User: The site on this target, an LEA-2 subgroup domain protein (late embryogenesis abundant family) from Wenzhouxiangellaceae, mixes nonpolar side chains with acidic ones. How can a nanobody cover the greasy parts without stranding the charges?

The target sequence: MCAGLVACGGGPRQVRGELPLVMLETLSLDGEGVVLQLAVRNINDTRLQINRVNVELRLDSAAAASLNSVPVDVQIPPRGRDMLHFEAMLEPRAVELLAALENNDRNSVGWQIEITFDPDRGRQRSEGSGFLHPVPGQPGRFR

The starting nanobody: DVQLQASGGGSVQAGGSLRLSCVASQNVSSFVLVGWYRQVPGSQRERVALILGTVPIYAGSVEGRFTISRDNAKNSIYLQMNNLKPEDSAVYYCRALRGGWYWGQGTQVTVSS

Here is the predicted structure of the unmutated complex.
């Protein structure tokens, strides 16, 4: 670390372990929008406290849903995981992509998520990506 | 612009049936999503039934009792409501997506015990 000894302006980040891993487990149409289930895995040997999050979801690179500074207030044990649930409004393009999945016009739609943990304290964020498919026998649900 | 006109509401005894209609000003086959929502005063609108693409999706509380359909020749979306319960009393709104979201005017459904 050169920040305090050799005129390094920005200095390296504080040592605080690795950012959590994030996965979109399911997306379900509900109400006027969607319910997102996100798995968050703490990959460190210390307890992880998460109070608030920003969530940005993209489908096939198009903006699909966003949540700003929503409370979660969860502690994840060392090496543990938790499932976070969010309700969000879908952008029209995202609904078109989900309709294409339900109609079998497409086999999958790519998803990308950025989640910012405790946004008032900096810009620590995790990213995840994968593909959504219809859940057989469960219209309006995707994994 | 899309205009949606809902009708068919009314009063009915529990166990009865009603059929709601929603006439669109444009061809309903072009809508990627059509549906029915309902609202009780003081609550948010809730989804009752949708057609996403060609696939119908129902709220659990109405599944088996309500049927959503689309008639492209009449530019209409229907909600057949059978075995109505007092809990189904609400203002019902049709909704559609075609490049943007559109709502119809509400039609009142009242189910008495």
């Amino acid at each position: 670390m050169c920040a305090g000894l050799v005129a390094c302006g920005g200095g390296p980040r504080q040592v605080r372990g690795e950012l959590p891993l994030v996965m979109l487990e399911t997306l379900s149409l509900d109400g006027e929008g969607v319910v997102l289930q996100l798995a968050v895995r703490n990959i460190n040997d210390t307890r992880l406290q998460i109070n608030r999050v920003n969530v940005e979801l993209r489908l096939d690179s198009a903006a699909a849903a966003s949540l700003n500074s929503v409370p979660v207030d969860v502690q994840i044990p060392p090496r543990g995981r938790d499932m976070l649930h969010f309700e969000a409004m879908l952008e029209p393009r995202a609904v078109e992509l989900l309709a294409a999945l339900e109609n079998n016009d497409r086999n999958s739609v790519g998803w990308q998520i950025e989640i910012t943990f405790d946004p008032d304290r900096g810009r620590q964020r995790s990213e995840g990506s994968g593909f959504l498919h219809p859940v057989p026998g469960q219209p309006g649900r995707f994994r | 612009d899309v205009q949606l006109q809902a009708s068919g509401g009314g009063s009915v005894q529990a166990g009865g049936s009603l059929r709601l209609s929603c006439v669109a000003s444009q061809n309903v086959s072009s809508f990627v999503l059509v549906g029915w929502y309902r609202q009780v005063p003081g609550s948010q609108r809730e989804r009752v039934a949708l057609i996403l693409g060609t696939v119908p999706i129902y709220a659990g509380s109405v599944e088996g009792r309500f049927t959503i359909s689309r008639d492209n020749a009449k530019n209409s979306i229907y909600l057949q409501m059978n075995n109505l319960k007092p809990e189904d009393s609400a203002v019902y709104y049709c909704r559609a997506l075609r490049g943007g979201w559109y709502w119809g005017q509400g039609t009142q459904v009242t189910v008495s015990s």

Reply: It has to balance burying carbon against leaving polar groups a partner or access to water. Nothing here comes from an assay: all structures and binding effects are computed. Numbering is sequential along each chain, not by an antibody scheme.

At the start, the binder's CDR1 and CDR3 meet a target helix around P92, V95 and E96. CDR2 covers the target's L98 to N103 and its P139 loop, while framework residues face the target's L29 to E32. Each mutant is compared with the working design, the best so far.

User: Does L97R, in the binder's CDR3, weaken or strengthen binding?

Reply: It weakens predicted binding. Leucine rests against the target's P92 and V95. With arginine the binder docks differently, and the residue lies by the target's D30 and G31, near the like charge of R141. A charge probably suits the original nonpolar patch poorly. The starting design stays.

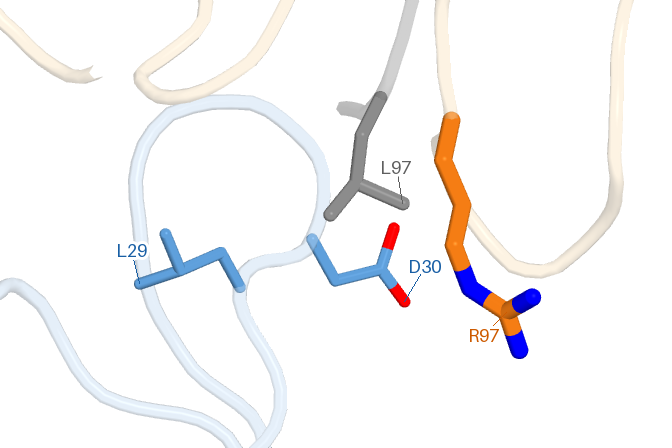
L97R near target L29 and D30, with the old binder laid onto the new pose, the old side chain gray, the new one orange and target residues blue. The close-ups each come from a single predicted structure, whose polar contacts are dashed; only those that persist from model to model count as bonds in the text.

User: Does the mutant with T54S in CDR2 and W101F in CDR3 hold on more tightly?

Reply: Seemingly not; its predicted grip loosens greatly. Originally, T54 hydrogen-bonds to the target's N103 and W101 touches the target's V95. Both mutations trim a side chain, but the mutant finds no reliable placement, and neither can be blamed alone.

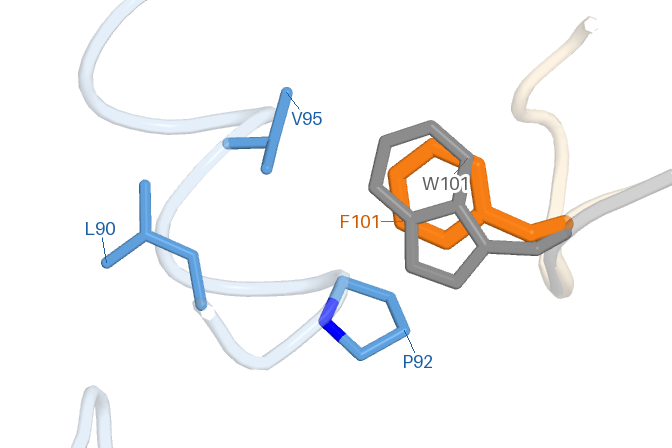
W101F near target L90, P92 and V95, with the mutant laid onto the earlier design's pose.

User: Where does S30D, in CDR1, stand relative to the working design?

Reply: Ahead of it in predicted binding. Neither serine nor aspartate makes a lasting contact with the target, so the contacts don't explain the gain. S30D joins the working design.

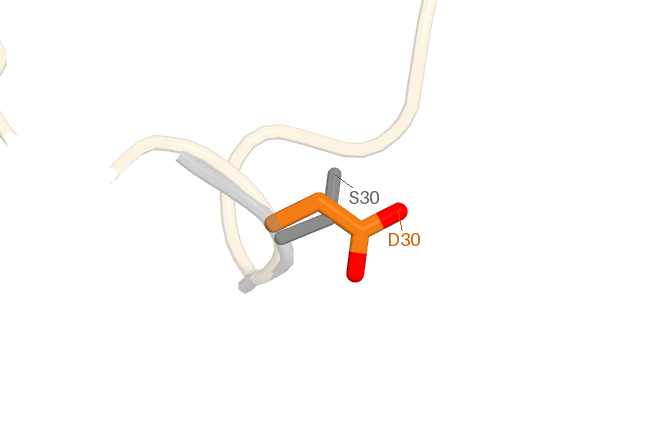
S30D, with no target residue close enough to be drawn.

User: If L52I in CDR2 and L97M were made together, would binding suffer?

Reply: Yes, it is predicted to suffer. L52 sits among the target's L29, L98, A99 and E102, and isoleucine no longer reaches E102. Methionine keeps leucine's partners, the target's P92 and V95, while binder R47 loses touch with target G31. Isoleucine's earlier branch point may fit less well, but the two effects can't be separated. Neither mutation is kept.

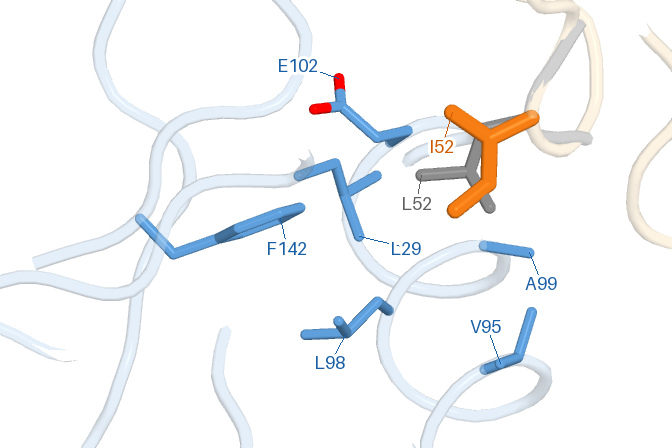
L52I among target L29, V95, L98, A99, E102 and F142.

User: Is V55A, in CDR2, neutral as far as binding goes?

Reply: No, it is computed to be detrimental. Alanine still touches the target's E102 and P139, and binder R95 even gains a salt bridge to target E32. Losing two methyl groups presumably leaves thinner coverage of the proline ring, so valine stays.

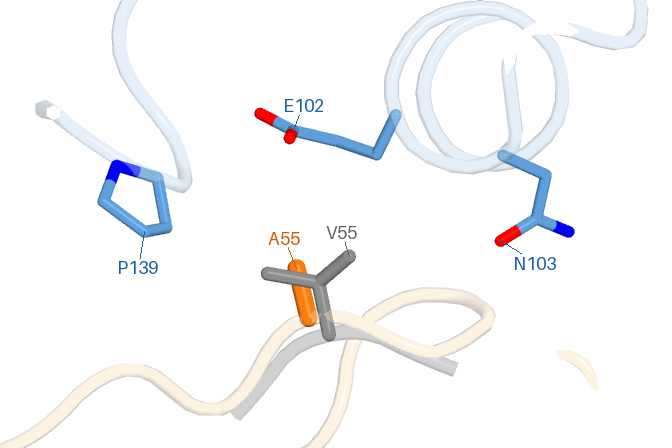
V55A beside target E102, N103 and P139.

User: Does L52H weaken or strengthen binding?

Reply: It sharply weakens modelled binding. Leucine nestles against the target's L29, L98, A99 and E102, whereas the histidine mutant has no dependable docking arrangement. A flat, polar ring is probably a poor match for this largely nonpolar hollow.

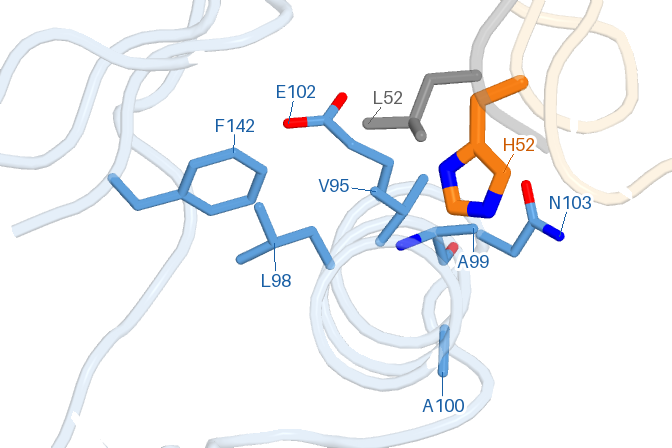
L52H near target V95, L98, A99, E102, N103 and F142, with the mutant laid onto the earlier design's pose.

User: Does the I57F mutant, changed in CDR2, grip more tightly?

Reply: Apparently not; its predicted hold is much looser. Isoleucine lies against the target's P139 and G140, and with phenylalanine the complex is too uncertain to read. Both residues are hydrophobic, so the likely trouble is the ring's size or shape against that loop.

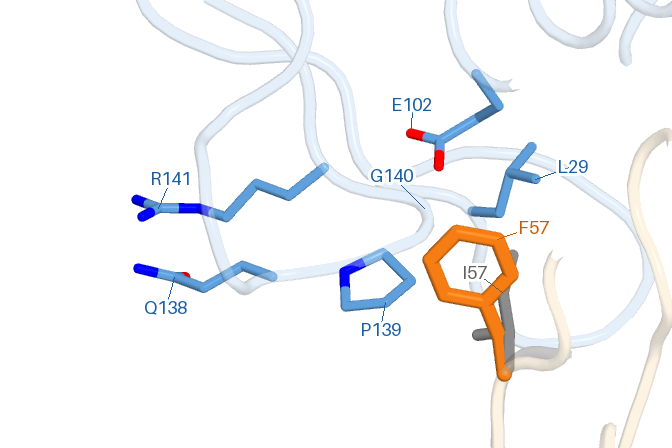
I57F near target E102, Q138, P139, G140 and R141, with the mutant laid onto the earlier design's pose.

User: Where does G53A, also in CDR2, leave the binder?

Reply: Behind the working design, by prediction. Glycine only grazes the target's A99 and N103, and alanine makes fuller contact with both. However, binder T54 loses its backbone hydrogen bond to target N103, and binder R47 its contact with target G31. The added methyl may nudge the loop out of place, so glycine stays.

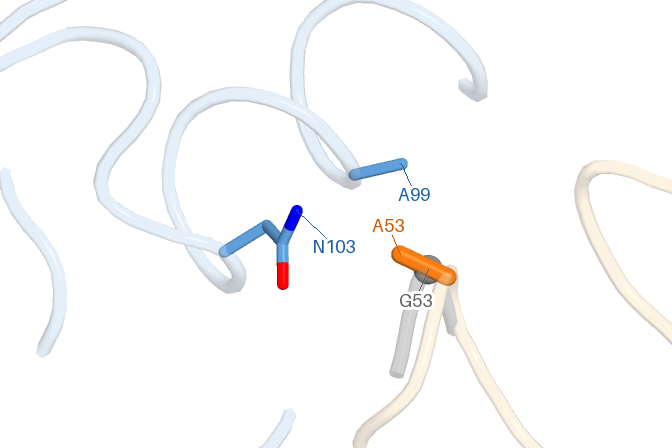
G53A beside target A99 and N103.

User: Would binding suffer with T54R and W101F together?

Reply: No, it is expected to improve. Like threonine, arginine hydrogen-bonds to the target's N103, but it also lies along that residue and forms a salt bridge with the target's D105. At binder position 101, the contact shifts from target V95 to P92.

The salt bridge is a plausible cause, especially as W101F fared badly alongside T54S. That mutant also lacked S30D, though, and neither mutation is tried alone. Both enter the working design.

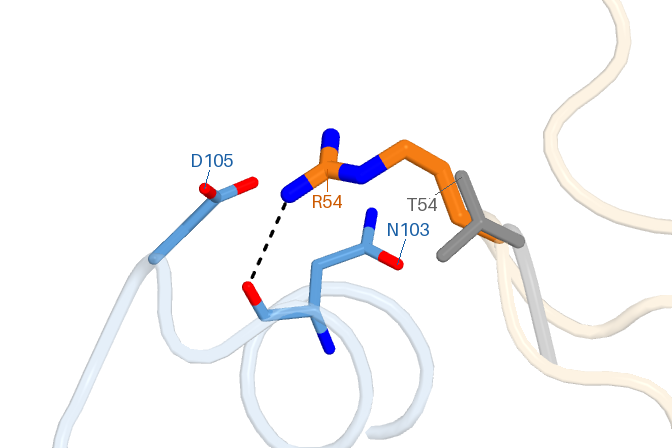
T54R beside target N103 and D105.

User: Is L97W a neutral change?

Reply: No, it is strongly detrimental in the prediction. Leucine covers the target's P92 and V95, but with tryptophan the binder finds no convincing position. The double ring is probably too bulky for the space beside the helix.

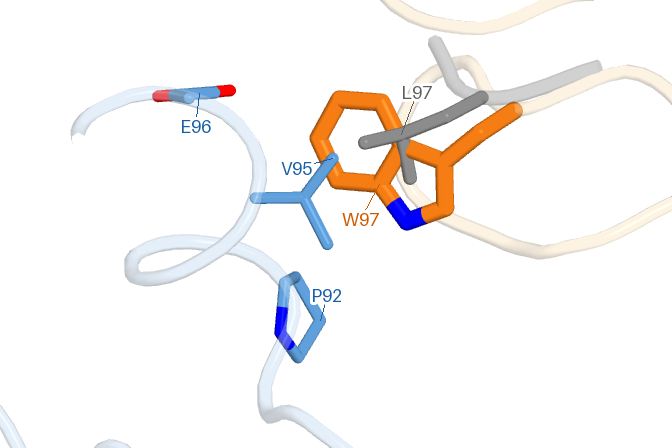
L97W near target P92, V95 and E96.

User: Does L97V weaken or strengthen binding?

Reply: It strengthens predicted binding. Valine keeps the contacts with the target's P92 and V95, and binder V32 now reaches target V95 too. A shorter side chain may let the neighbouring loop settle closer. That fits the poorer results with arginine, tryptophan and, less cleanly, methionine, all of which are longer. L97V is carried forward.

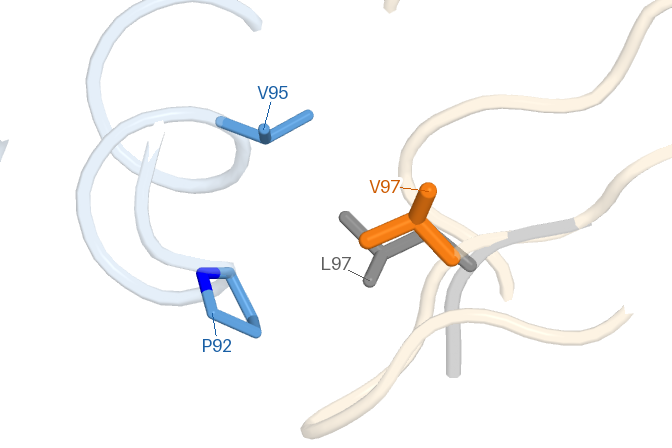
L97V against target P92 and V95.

User: Does the L52M mutant hold the target more tightly?

Reply: Seemingly not; its computed grip is far weaker. In this working design, leucine touches the target's L98, A99, E102 and F142. Methionine trades F142 for L29, and binder V32 loses target V95. New contacts from binder R45 to target E32 and from the backbone of binder G99 to target E96 don't compensate. Taken with isoleucine and histidine, this suggests that the hollow prefers leucine's particular shape.

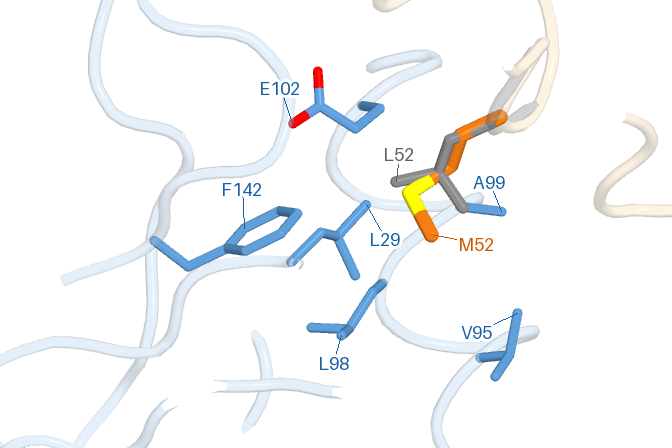
L52M among target L29, V95, L98, A99, E102 and F142.

User: How does a mutant with V32R in CDR1 and F101Y compare with the working design?

Reply: It falls far behind in predicted binding. Binder V32 normally meets target V95 and E96, and F101 now meets target E91, P92 and V95. The mutant yields no trustworthy complex. Both mutations bring polar groups toward the nonpolar V95, which may be costly despite the nearby glutamates, but either could be responsible.

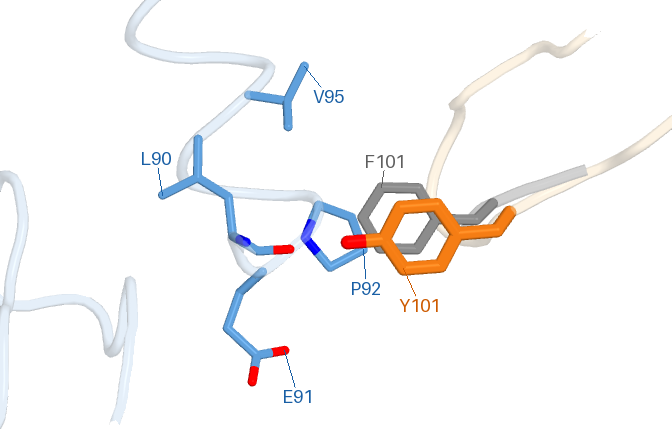
F101Y near target L90, E91, P92 and V95, with the mutant laid onto the earlier design's pose.

User: If L33V were made in CDR1, would binding suffer?

Reply: Yes, badly, according to the prediction. Valine still touches the target's V95, as leucine does, but neighbouring binder V32 loses its contact there. Binder L52 picks up target L29, and binder G99 hydrogen-bonds to target E96, without making up the loss. Leucine's extra length may be needed to seat CDR1 against the helix.

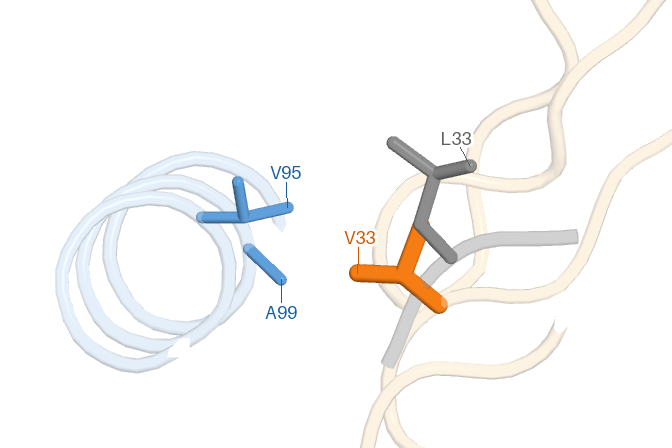
L33V beside target V95 and A99.

User: Is the pairing of L50F in CDR2 with G100N in CDR3 neutral?

Reply: No, it is modelled as very detrimental. Leucine only brushes the target's L29, whereas phenylalanine presses against the target's D30 and G31. Asparagine, like glycine, hardly reaches the target's P92. Binder L33, R47 and L52 gain contacts along the target's L29 to G31, but Y37 and R95 lose target E32, and R47 loses G31. The ring may disturb how that loop sits, though losing glycine's flexibility could also matter.

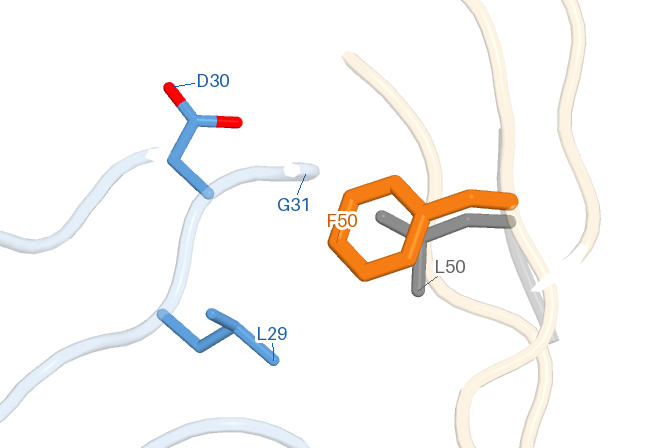
L50F beside target L29, D30 and G31.

User: Does L50I weaken or strengthen binding?

Reply: Neither; predicted binding is about steady. Isoleucine skims the target's L29 just as leucine does, and so light a contact probably cares little about branching. The working design keeps leucine.

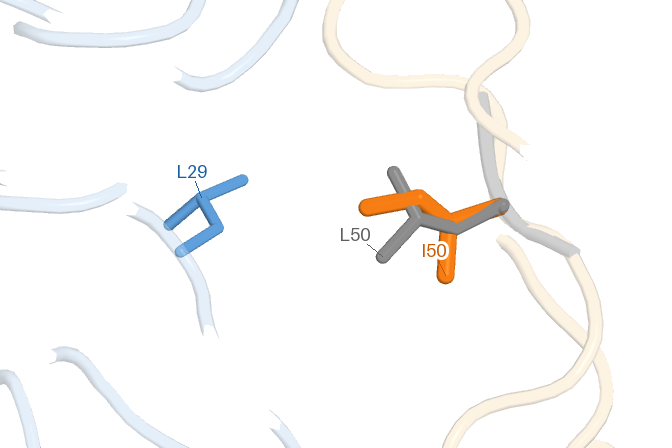
L50I beside target L29.

User: Which design comes out best overall?

Reply: The one carrying S30D, T54R, L97V and W101F. It is predicted to bind far better than the start, and its modelled interface is confident.

Its sequence: DVQLQASGGGSVQAGGSLRLSCVASQNVSDFVLVGWYRQVPGSQRERVALILGRVPIYAGSVEGRFTISRDNAKNSIYLQMNNLKPEDSAVYYCRAVRGGFYWGQGTQVTVSS

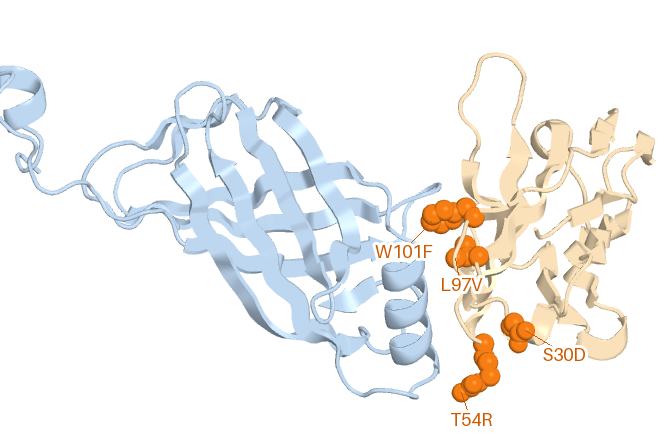
The whole final complex, with the target pale blue, the binder pale orange and the side chains that differ from the start as orange spheres.

User: So what does this target want from a binder?

Reply: The predictions favor closely fitted nonpolar side chains along the helix. The target's P92 and V95 are covered by a cluster of binder residues: compact V97, the longer L33, V32 and aromatic F101. Further along, leucine is preferred at binder position 52, against the target's L98, A99, E102 and F142, with glycine at 53. Binder V55 and I57 supply branched, medium-sized side chains for the target's P139.

Positive charge appears to belong at the edges. Binder R54 pairs with target D105 and hydrogen-bonds to N103. Binder R45 forms a salt bridge with target E32, which Y37, R95 and W103 also surround, although these four are never mutated. Aspartate is favored at binder position 30 without any steady contact, and position 50 accepts leucine or isoleucine.

The predictions disfavor charge or bulk at binder position 97, every replacement tried at 52, an aromatic ring at 57, a methyl at 53, and shorter side chains at 33 or 55. They also argue against extra contacts that come at the cost of those already held with the target's V95, N103 and E32.